# Substitutions in a nanobody against a gammaproteobacterial dihydroorotate dehydrogenase

The starting design was a 119-residue nanobody, modelled with all three CDRs and part of its framework against a target annotated as a dihydroorotate dehydrogenase from Gammaproteobacteria. All structures and outcomes here were computed rather than measured by experiment.

Target sequence: MYHLIYCTCPDQETAERIARQLISDKLAACVNILPGVSSIYEWQGQIEIAQEHLLLIKSQESLYATIETAIKALHPYQLPEIIAVAIERGSAEYLKWIDSCLSTD

Starting nanobody: DVQLVESGGGLVQAGGSLRLSCAASGFSISSYNMYWGRQAPGKGREWVSGILSDGGYAAYASSVKGRFTISRDNAKNTLYLQMNNLKPEDTALYYCARPGDDPFGGFYWGQGTQVTVSS

Predicted structure:
């Protein structure tokens, strides 16, 4: 089962740090970094807006817990956004490439 | 109030070792993931290492992996950074950090302790 994992970051440096670590540790095959994200939320009774970067992490279900643990150690937020969706379908060749990136042999 | 006080810096020859300490007060580090960062002269802050609140996982910048070890003693409310095989490029002001209370931002930072590595 393949996962697409979403994680938001406060800036490009944080996004790149997380992305590079996940690739280096063979926890993700690819990480897209999307700038220009506005996150709107309520904090202490006020609506707040934060400017963020979005990571789209391509990996496997079996690695999710390890990825979450790694991100938390790298992320400046106490409650970082880390959520996953299952990849229902993908091109067979691309999915096979994901497997090859995550193999430890 | 939240305070973080670093110590253990100094002048050391390349290849040497130092152990940094970060004493926390005003909160319990057991409730927080904790971090070390550094700032070289004229540069922005660089993340160095992070450790989960229970100590179960630690992560390192690629430039220090294998040479630096982060640890925590929750009972003493203290964070540590063991630095081995130091290089001139490790010269920086080293500070510990805790996430801020806003779930989307901020850090509490210490004043830092200077590490200078001569060749």

With each chain numbered sequentially, not by an antibody scheme, CDR1 sat at target Gln78, and CDR2 lay along the target helix bearing Thr69 to Leu74. CDR3 reached across target strand residues Tyr41, Trp43 and Glu52 and the loop from Pro76 to Gln78. In the binder's framework, Trp47 rested on target Arg17 and Leu74, while Lys65 formed a salt bridge with target Asp25. Each candidate was made from the parent sequence, meaning the best design at that point.

1. The first candidate carried Leu52→Gln + Pro103→Met + Phe104→Val. In CDR2, Leu52 had lain against target Lys72 and Ala73. In CDR3, Pro103 had rested on target Trp43, and Phe104 on target Tyr41, Glu52 and Tyr77. If tested, this combination would be expected to fall far behind the parent sequence. The model could not place it reliably on the target. Lost hydrophobic packing may have been responsible, but no single substitution could be blamed.

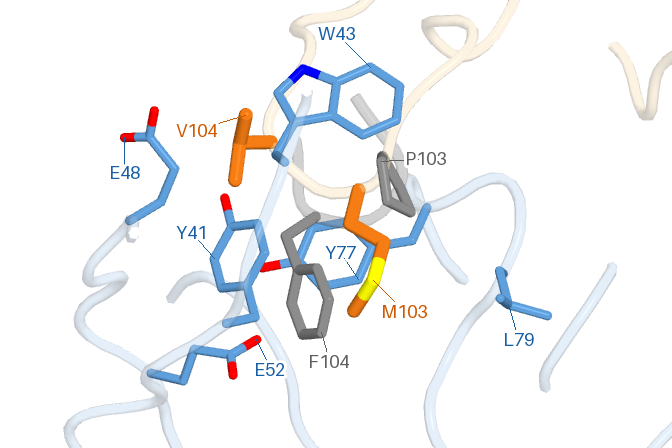
Phe104→Val and Pro103→Met overlaid on the parent's pose, with old side chains in gray, new ones in orange, and target residues including Tyr41, Trp43, Glu52 and Tyr77 in blue. The close-ups each come from a single predicted structure, whose polar contacts are dashed; the discussion ignores those that don't recur across predictions.

2. Leu52→Ile + Asp102→Arg + Pro103→Ile revisited two of those sites and added CDR3's Asp102, which had hydrogen-bonded to target Tyr41 and touched Trp43. With these in place, predicted binding was about the same, and the parent sequence was kept. Ile52 now also reached target Thr69, Ile103 met target Trp43 and Leu79, and Arg102 traded the aspartate's contacts for a salt bridge to target Glu48. Gains and losses may have cancelled, or each change may have mattered little.

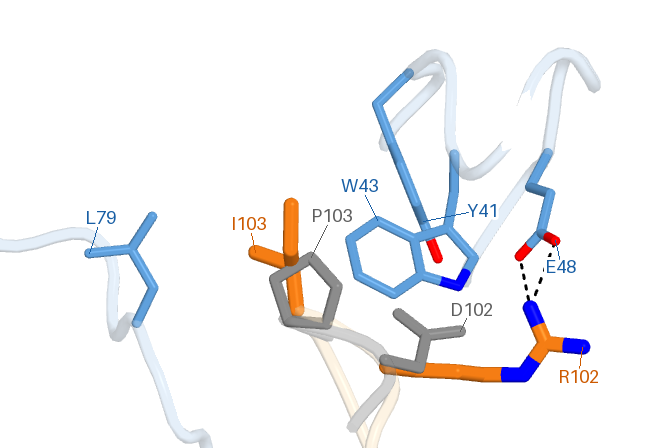
Pro103→Ile and Asp102→Arg beside target Tyr41, Trp43, Glu48 and Leu79.

3. Pro99→Gln changed a CDR3 residue that had leaned on target Gln78. According to the model, it probably impaired recognition, and it was dropped. No dependable binding geometry emerged. Because proline restricts the backbone, I suspect it helped shape CDR3 as well as providing a contact.

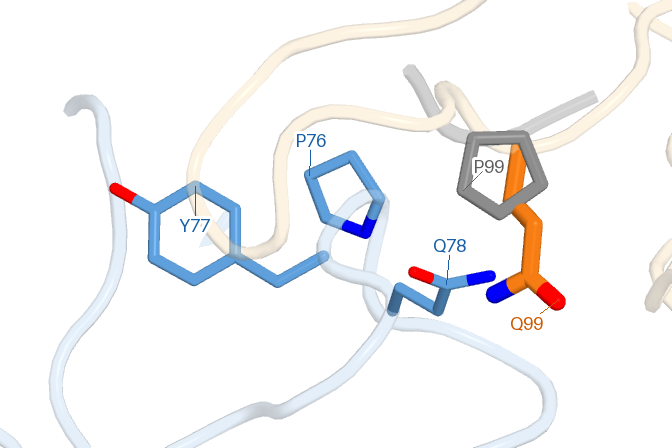
Pro99→Gln with target Pro76, Tyr77 and Gln78.

4. Gly50→Val put a branched side chain at a CDR2 position that had only grazed target Ala73. The prediction was that it would trail the parent sequence in a test. Its placement was too uncertain to read contacts from, but there may have been too little room for valine.

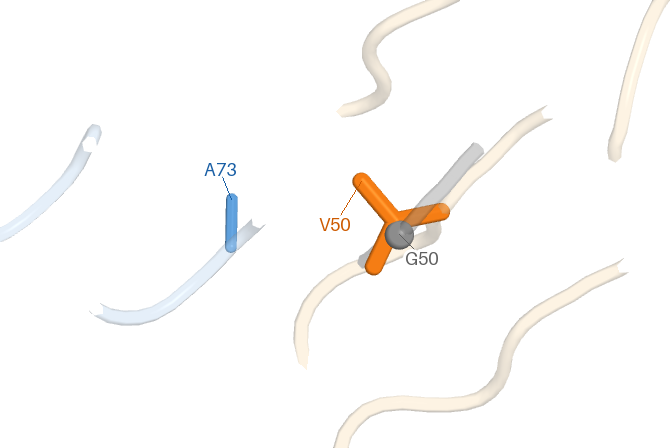
Gly50→Val near target Ala73.

5. Ala59→Val enlarged a CDR2 residue that had sat against target Leu74. In the model, the resulting nanobody plausibly bound about as well as before, so alanine stayed. Valine kept the contact with target Leu74 and added Gln21 and Ala73. The site apparently had spare room, although filling it brought no clear benefit.

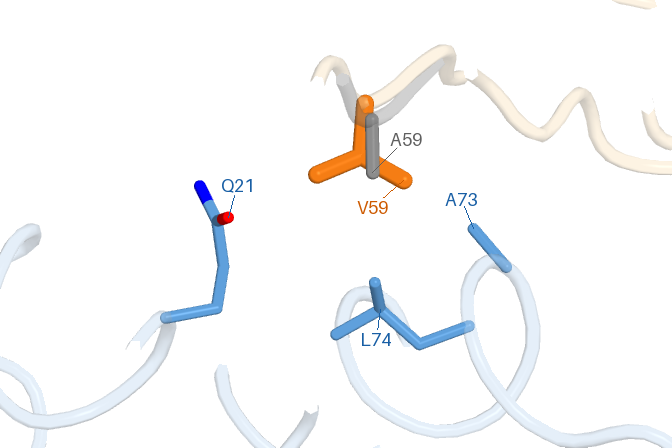
Ala59→Val with target Gln21, Ala73 and Leu74.

6. Phe104→Arg replaced the CDR3 ring that had lain on target Tyr41, Glu52 and Tyr77, at a position that also made a backbone hydrogen bond to that last tyrosine. The calculation suggested improved recognition, and this candidate became the parent sequence. Arginine kept those contacts, reached target Ser39 and Ala50, hydrogen-bonded to target Thr8, and formed salt bridges with target Glu52 and Glu81. Its long aliphatic stem probably stood in for the ring, while its guanidinium group satisfied acidic and polar groups that phenylalanine could not.

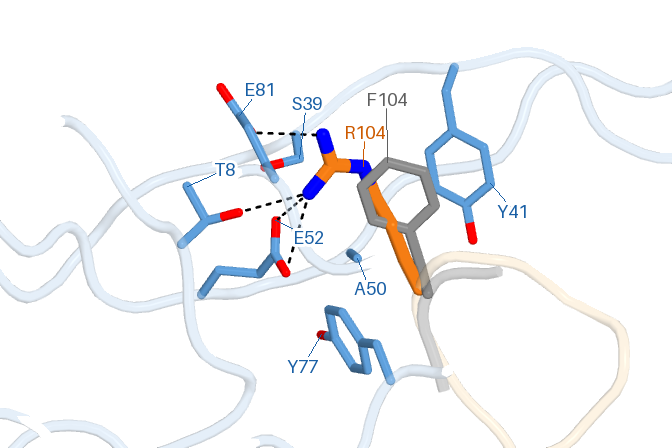
Phe104→Arg among target Thr8, Ser39, Tyr41, Ala50, Glu52, Tyr77 and Glu81.

7. Leu52→Phe put an aromatic ring where the CDR2 leucine had met target Lys72 and Ala73. Were it tested, it would be expected to finish well behind the parent sequence. The model found no convincing way to seat it. A larger, rigid side chain may not have fitted against the helix, and leucine was retained.

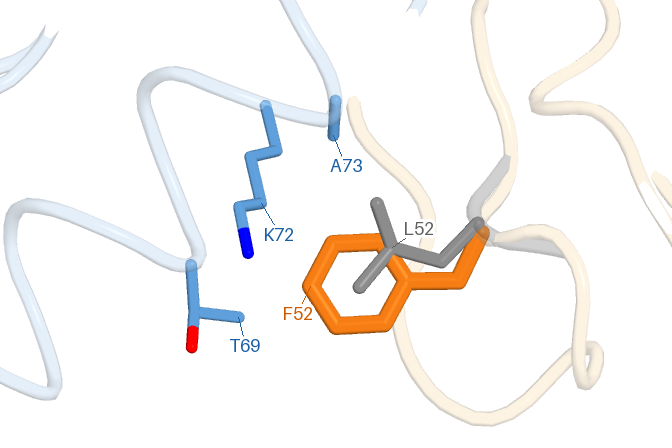
Leu52→Phe overlaid on the parent's pose, beside target Thr69, Lys72 and Ala73.

8. Arg104→Trp exchanged the arginine that had engaged target Thr8, Glu52 and Glu81 and the residues around them. With tryptophan there, predicted binding was weaker, and arginine stayed. The indole still touched target Tyr41 and Tyr77, and the backbone hydrogen bond survived, but the salt bridges and the bond to Thr8 disappeared. Binder Asn33 also lost its backbone hydrogen bond to target Gln78, and binder Asp101 its contact with target Trp43. Aromatic bulk seemed a poor substitute for complementary charge.

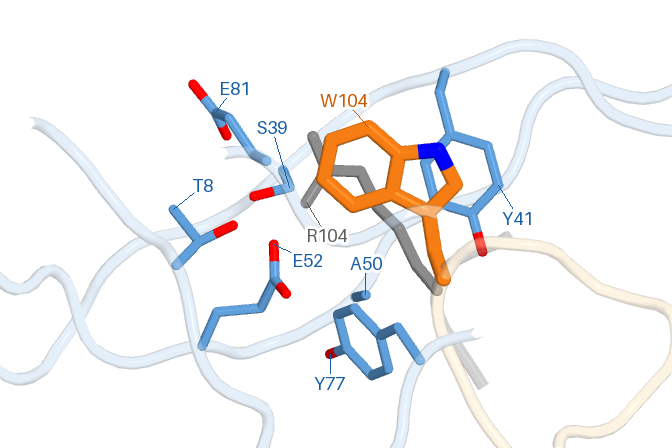
Arg104→Trp with target residues including Thr8, Tyr41, Glu52, Tyr77 and Glu81.

9. Phe107→Arg altered a CDR3 residue that had covered target Pro76. By the model's estimate it probably enhanced recognition, and it joined Arg104 in the parent sequence. Arg107 lay against the same proline and gained no new partner, so the contacts did not explain the improvement.

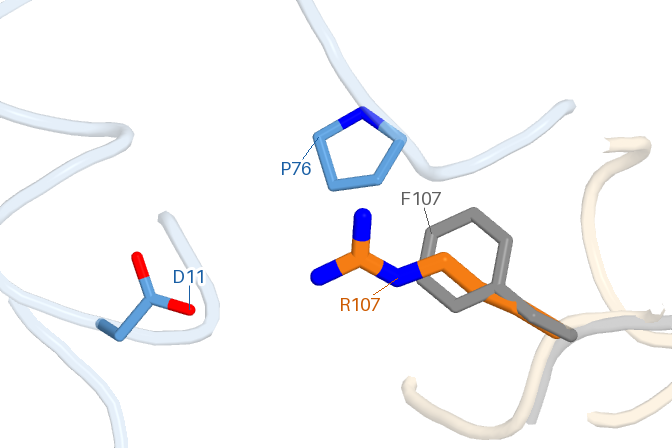
Phe107→Arg with target Asp11 and Pro76.

10. The next candidate carried Gly56→Ser + Arg104→Phe + Arg107→Trp. Gly56 in CDR2 had made no lasting target contact, Arg104 had paired with target Glu52 and Glu81, and Arg107 had touched target Pro76. In a test, this set would be predicted to lag far behind the parent sequence. Ser56 found no steady partner, and Trp107 stayed on the proline. Phe104 kept some packing but lost the salt bridges and the hydrogen bond to target Thr8, while binder Pro103 slipped off target Tyr41. Losing Arg104 was a likely contributor, though the other substitutions could have added to the cost.

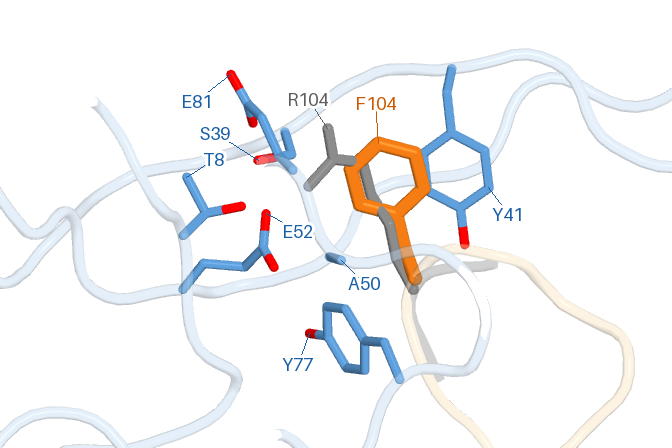
Arg104→Phe among target Thr8, Ser39, Tyr41, Ala50, Glu52, Tyr77 and Glu81.

11. Ile29→Phe + Ser31→Asp + Asp102→Lys combined two CDR1 changes with a charge reversal in CDR3. Ile29 had lacked a steady target partner, Ser31 had made a backbone hydrogen bond to target Gln78, and Asp102 had contacted target Tyr41 and Trp43, hydrogen-bonding to the former. With all three in place, the modelled nanobody plausibly bound better, and it became the parent sequence. Phe29 remained unengaged and Asp31 kept the backbone bond. Lys102 lay along target Trp43 and formed a salt bridge with target Glu48, although binder Arg104 lost its backbone bond to target Tyr77. The new ion pair was an attractive explanation, but this candidate did not isolate it, and Arg102 had made the same pairing in candidate 2 without a net gain.

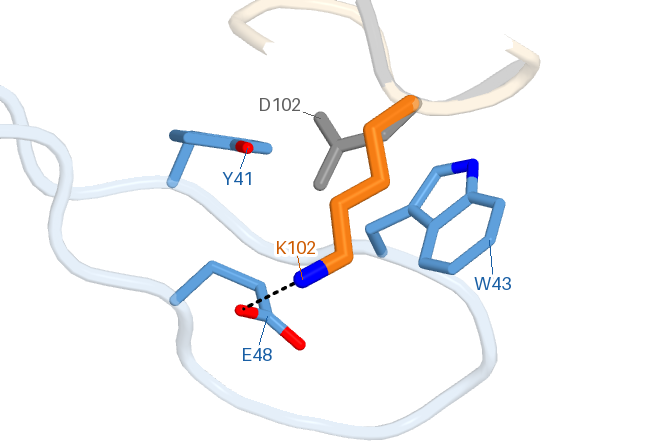
Asp102→Lys beside target Tyr41, Trp43 and Glu48.

12. Lys102→Ile changed only the residue that had spanned target Trp43 and Glu48. The model indicated that recognition was probably much impaired, so lysine was kept. Isoleucine still touched the tryptophan, but the salt bridge was gone, as was the hydrogen bond from binder Arg104 to target Thr8. This suggested that hydrophobic contact alone was insufficient and that lysine's charge and reach mattered.

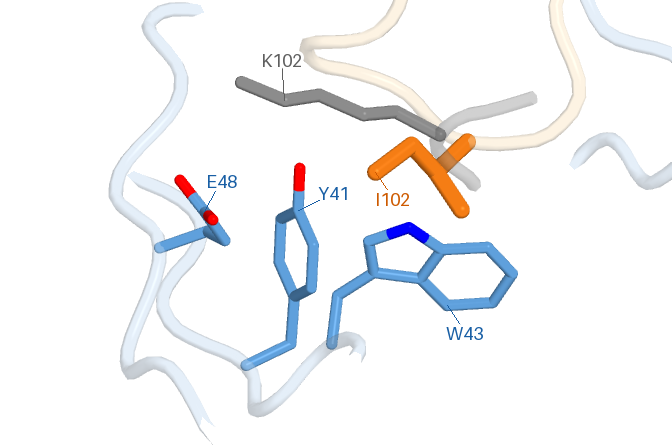
Lys102→Ile beside target Tyr41, Trp43 and Glu48.

13. Ser28→Thr + Arg104→Phe + Arg107→Tyr came next. Ser28 in CDR1 had no persistent target contact, Arg104 had bonded to target Thr8, Glu52 and Glu81, and Arg107 by then only brushed target Pro76. If tested, the candidate would be expected to come out far below the parent sequence. Thr28 made no steady contact, Tyr107 settled on the proline, and Phe104 preserved the arginine's packing without its polar bonds. Binder Asn33, Pro99 and Asp101 lost contacts with target Gln78, Pro76 and Trp43, respectively. The result again fitted a preference for positive charge at binder position 104, though both arginines had been removed together.

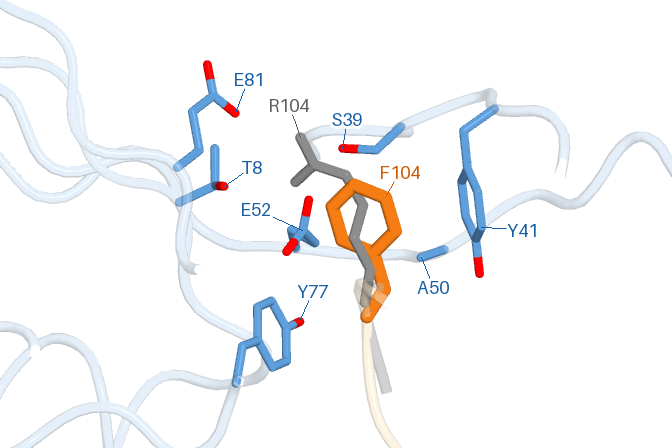
Arg104→Phe with target residues including Thr8, Tyr41, Glu52, Tyr77 and Glu81.

14. Tyr32→Leu + Gly50→Leu + Pro103→Glu changed one residue in each CDR. Tyr32 had rested on target Gln78, Gly50 had scarcely reached target Ala73, and Pro103 had lain against target Tyr41 and Trp43. With this trio, predicted binding was much poorer, and it was discarded. No trustworthy arrangement of the complex was found. Crowding at binder position 50, loss of the tyrosine ring, or a carboxylate beside an already acidic surface could each have contributed.

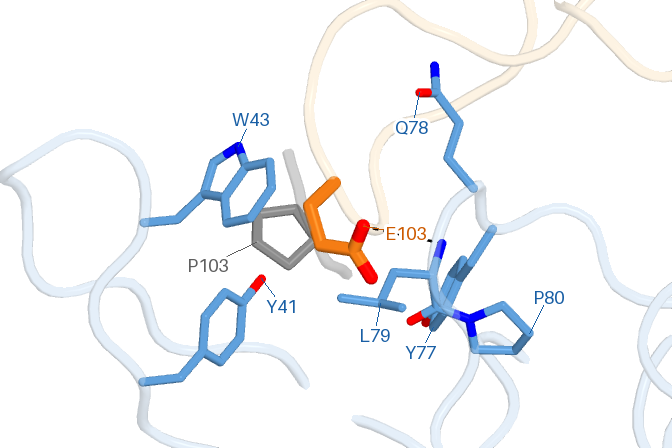
Pro103→Glu with target Tyr41, Trp43, Tyr77, Gln78, Leu79 and Pro80.

15. Tyr32→Asn replaced just the CDR1 ring that had leaned on target Gln78. Per the model, it probably weakened recognition, and tyrosine remained. Asparagine made only glancing contact with the glutamine, presumably because it was too short to supply the ring's broad surface.

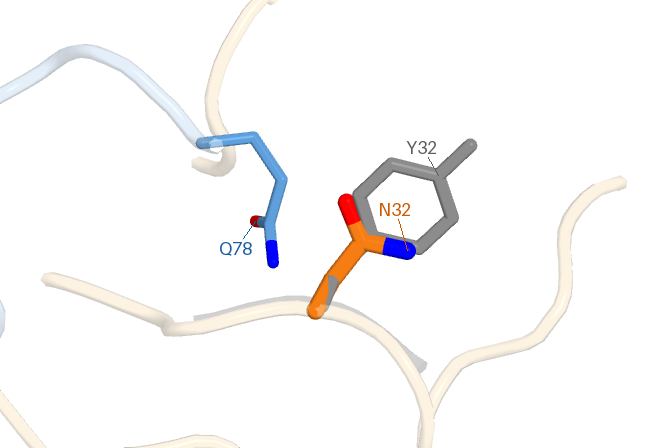
Tyr32→Asn beside target Gln78.

16. Tyr57→Asn + Pro103→Ser + Arg104→Trp involved both CDR2 and CDR3. Tyr57 had covered target Thr69, Ala70 and Ala73, Pro103 had met target Tyr41 and Trp43, and Arg104 had occupied the site around target Glu52 and Glu81. A test would be expected to put this candidate far behind the parent sequence, which was kept. Its position on the target could not be established, perhaps because packing on the helix and charge pairing by CDR3 were disturbed at once.

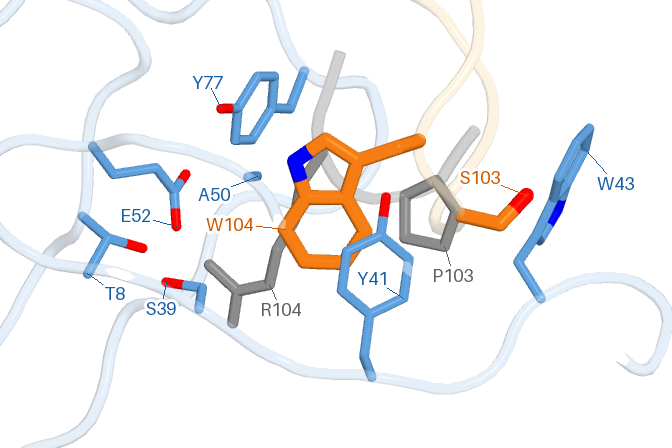
Arg104→Trp and Pro103→Ser overlaid on the parent's pose, with target residues including Thr8, Tyr41, Trp43, Glu52 and Tyr77.

The best design overall was candidate 11, which had accumulated Ile29→Phe + Ser31→Asp + Asp102→Lys + Phe104→Arg + Phe107→Arg. It was predicted to bind far better than the starting nanobody, and its interface was modelled with confidence.

Final nanobody: DVQLVESGGGLVQAGGSLRLSCAASGFSFSDYNMYWGRQAPGKGREWVSGILSDGGYAAYASSVKGRFTISRDNAKNTLYLQMNNLKPEDTALYYCARPGDKPRGGRYWGQGTQVTVSS

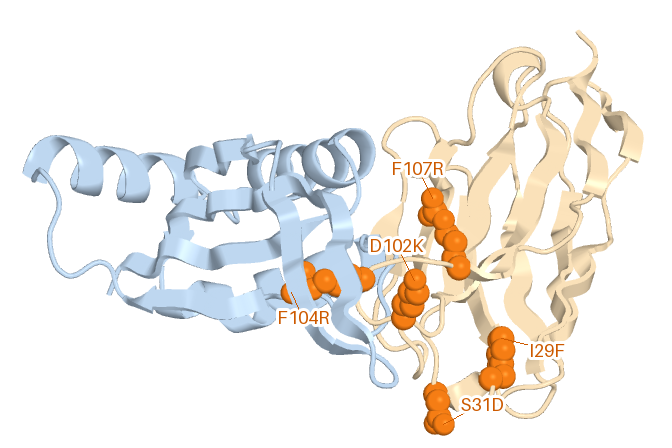
The whole final complex, with the target in pale blue, the binder in pale orange, and side chains that differ from the start as orange spheres.

Above all, the predictions favored a CDR3 with long, positively charged side chains that could lie along the target's aromatic residues and end at its glutamates. Binder Arg104 did this at target Tyr41, Tyr77, Glu52 and Glu81, and binder Lys102 at target Trp43 and Glu48. Arginine was also preferred to phenylalanine at binder position 107, for reasons the contacts left unclear. Binder Phe29 and Asp31 were carried along without evidence of their own value.

Elsewhere, the predictions favored keeping the original packing: binder Tyr32 and Pro99 on the target loop around Gln78, an aliphatic residue at binder position 52 against the helix, and glycine at binder position 50. Binder Trp47, Tyr57 and Pro103 also supported the interface but were never changed on their own, while position 59 accepted alanine or valine. The binder changes to avoid, on this computed evidence, were aromatic rings at 104 or 52, added bulk at 50, a short polar residue at 32, glutamine for the proline at 99, and a purely hydrophobic replacement for the lysine at 102.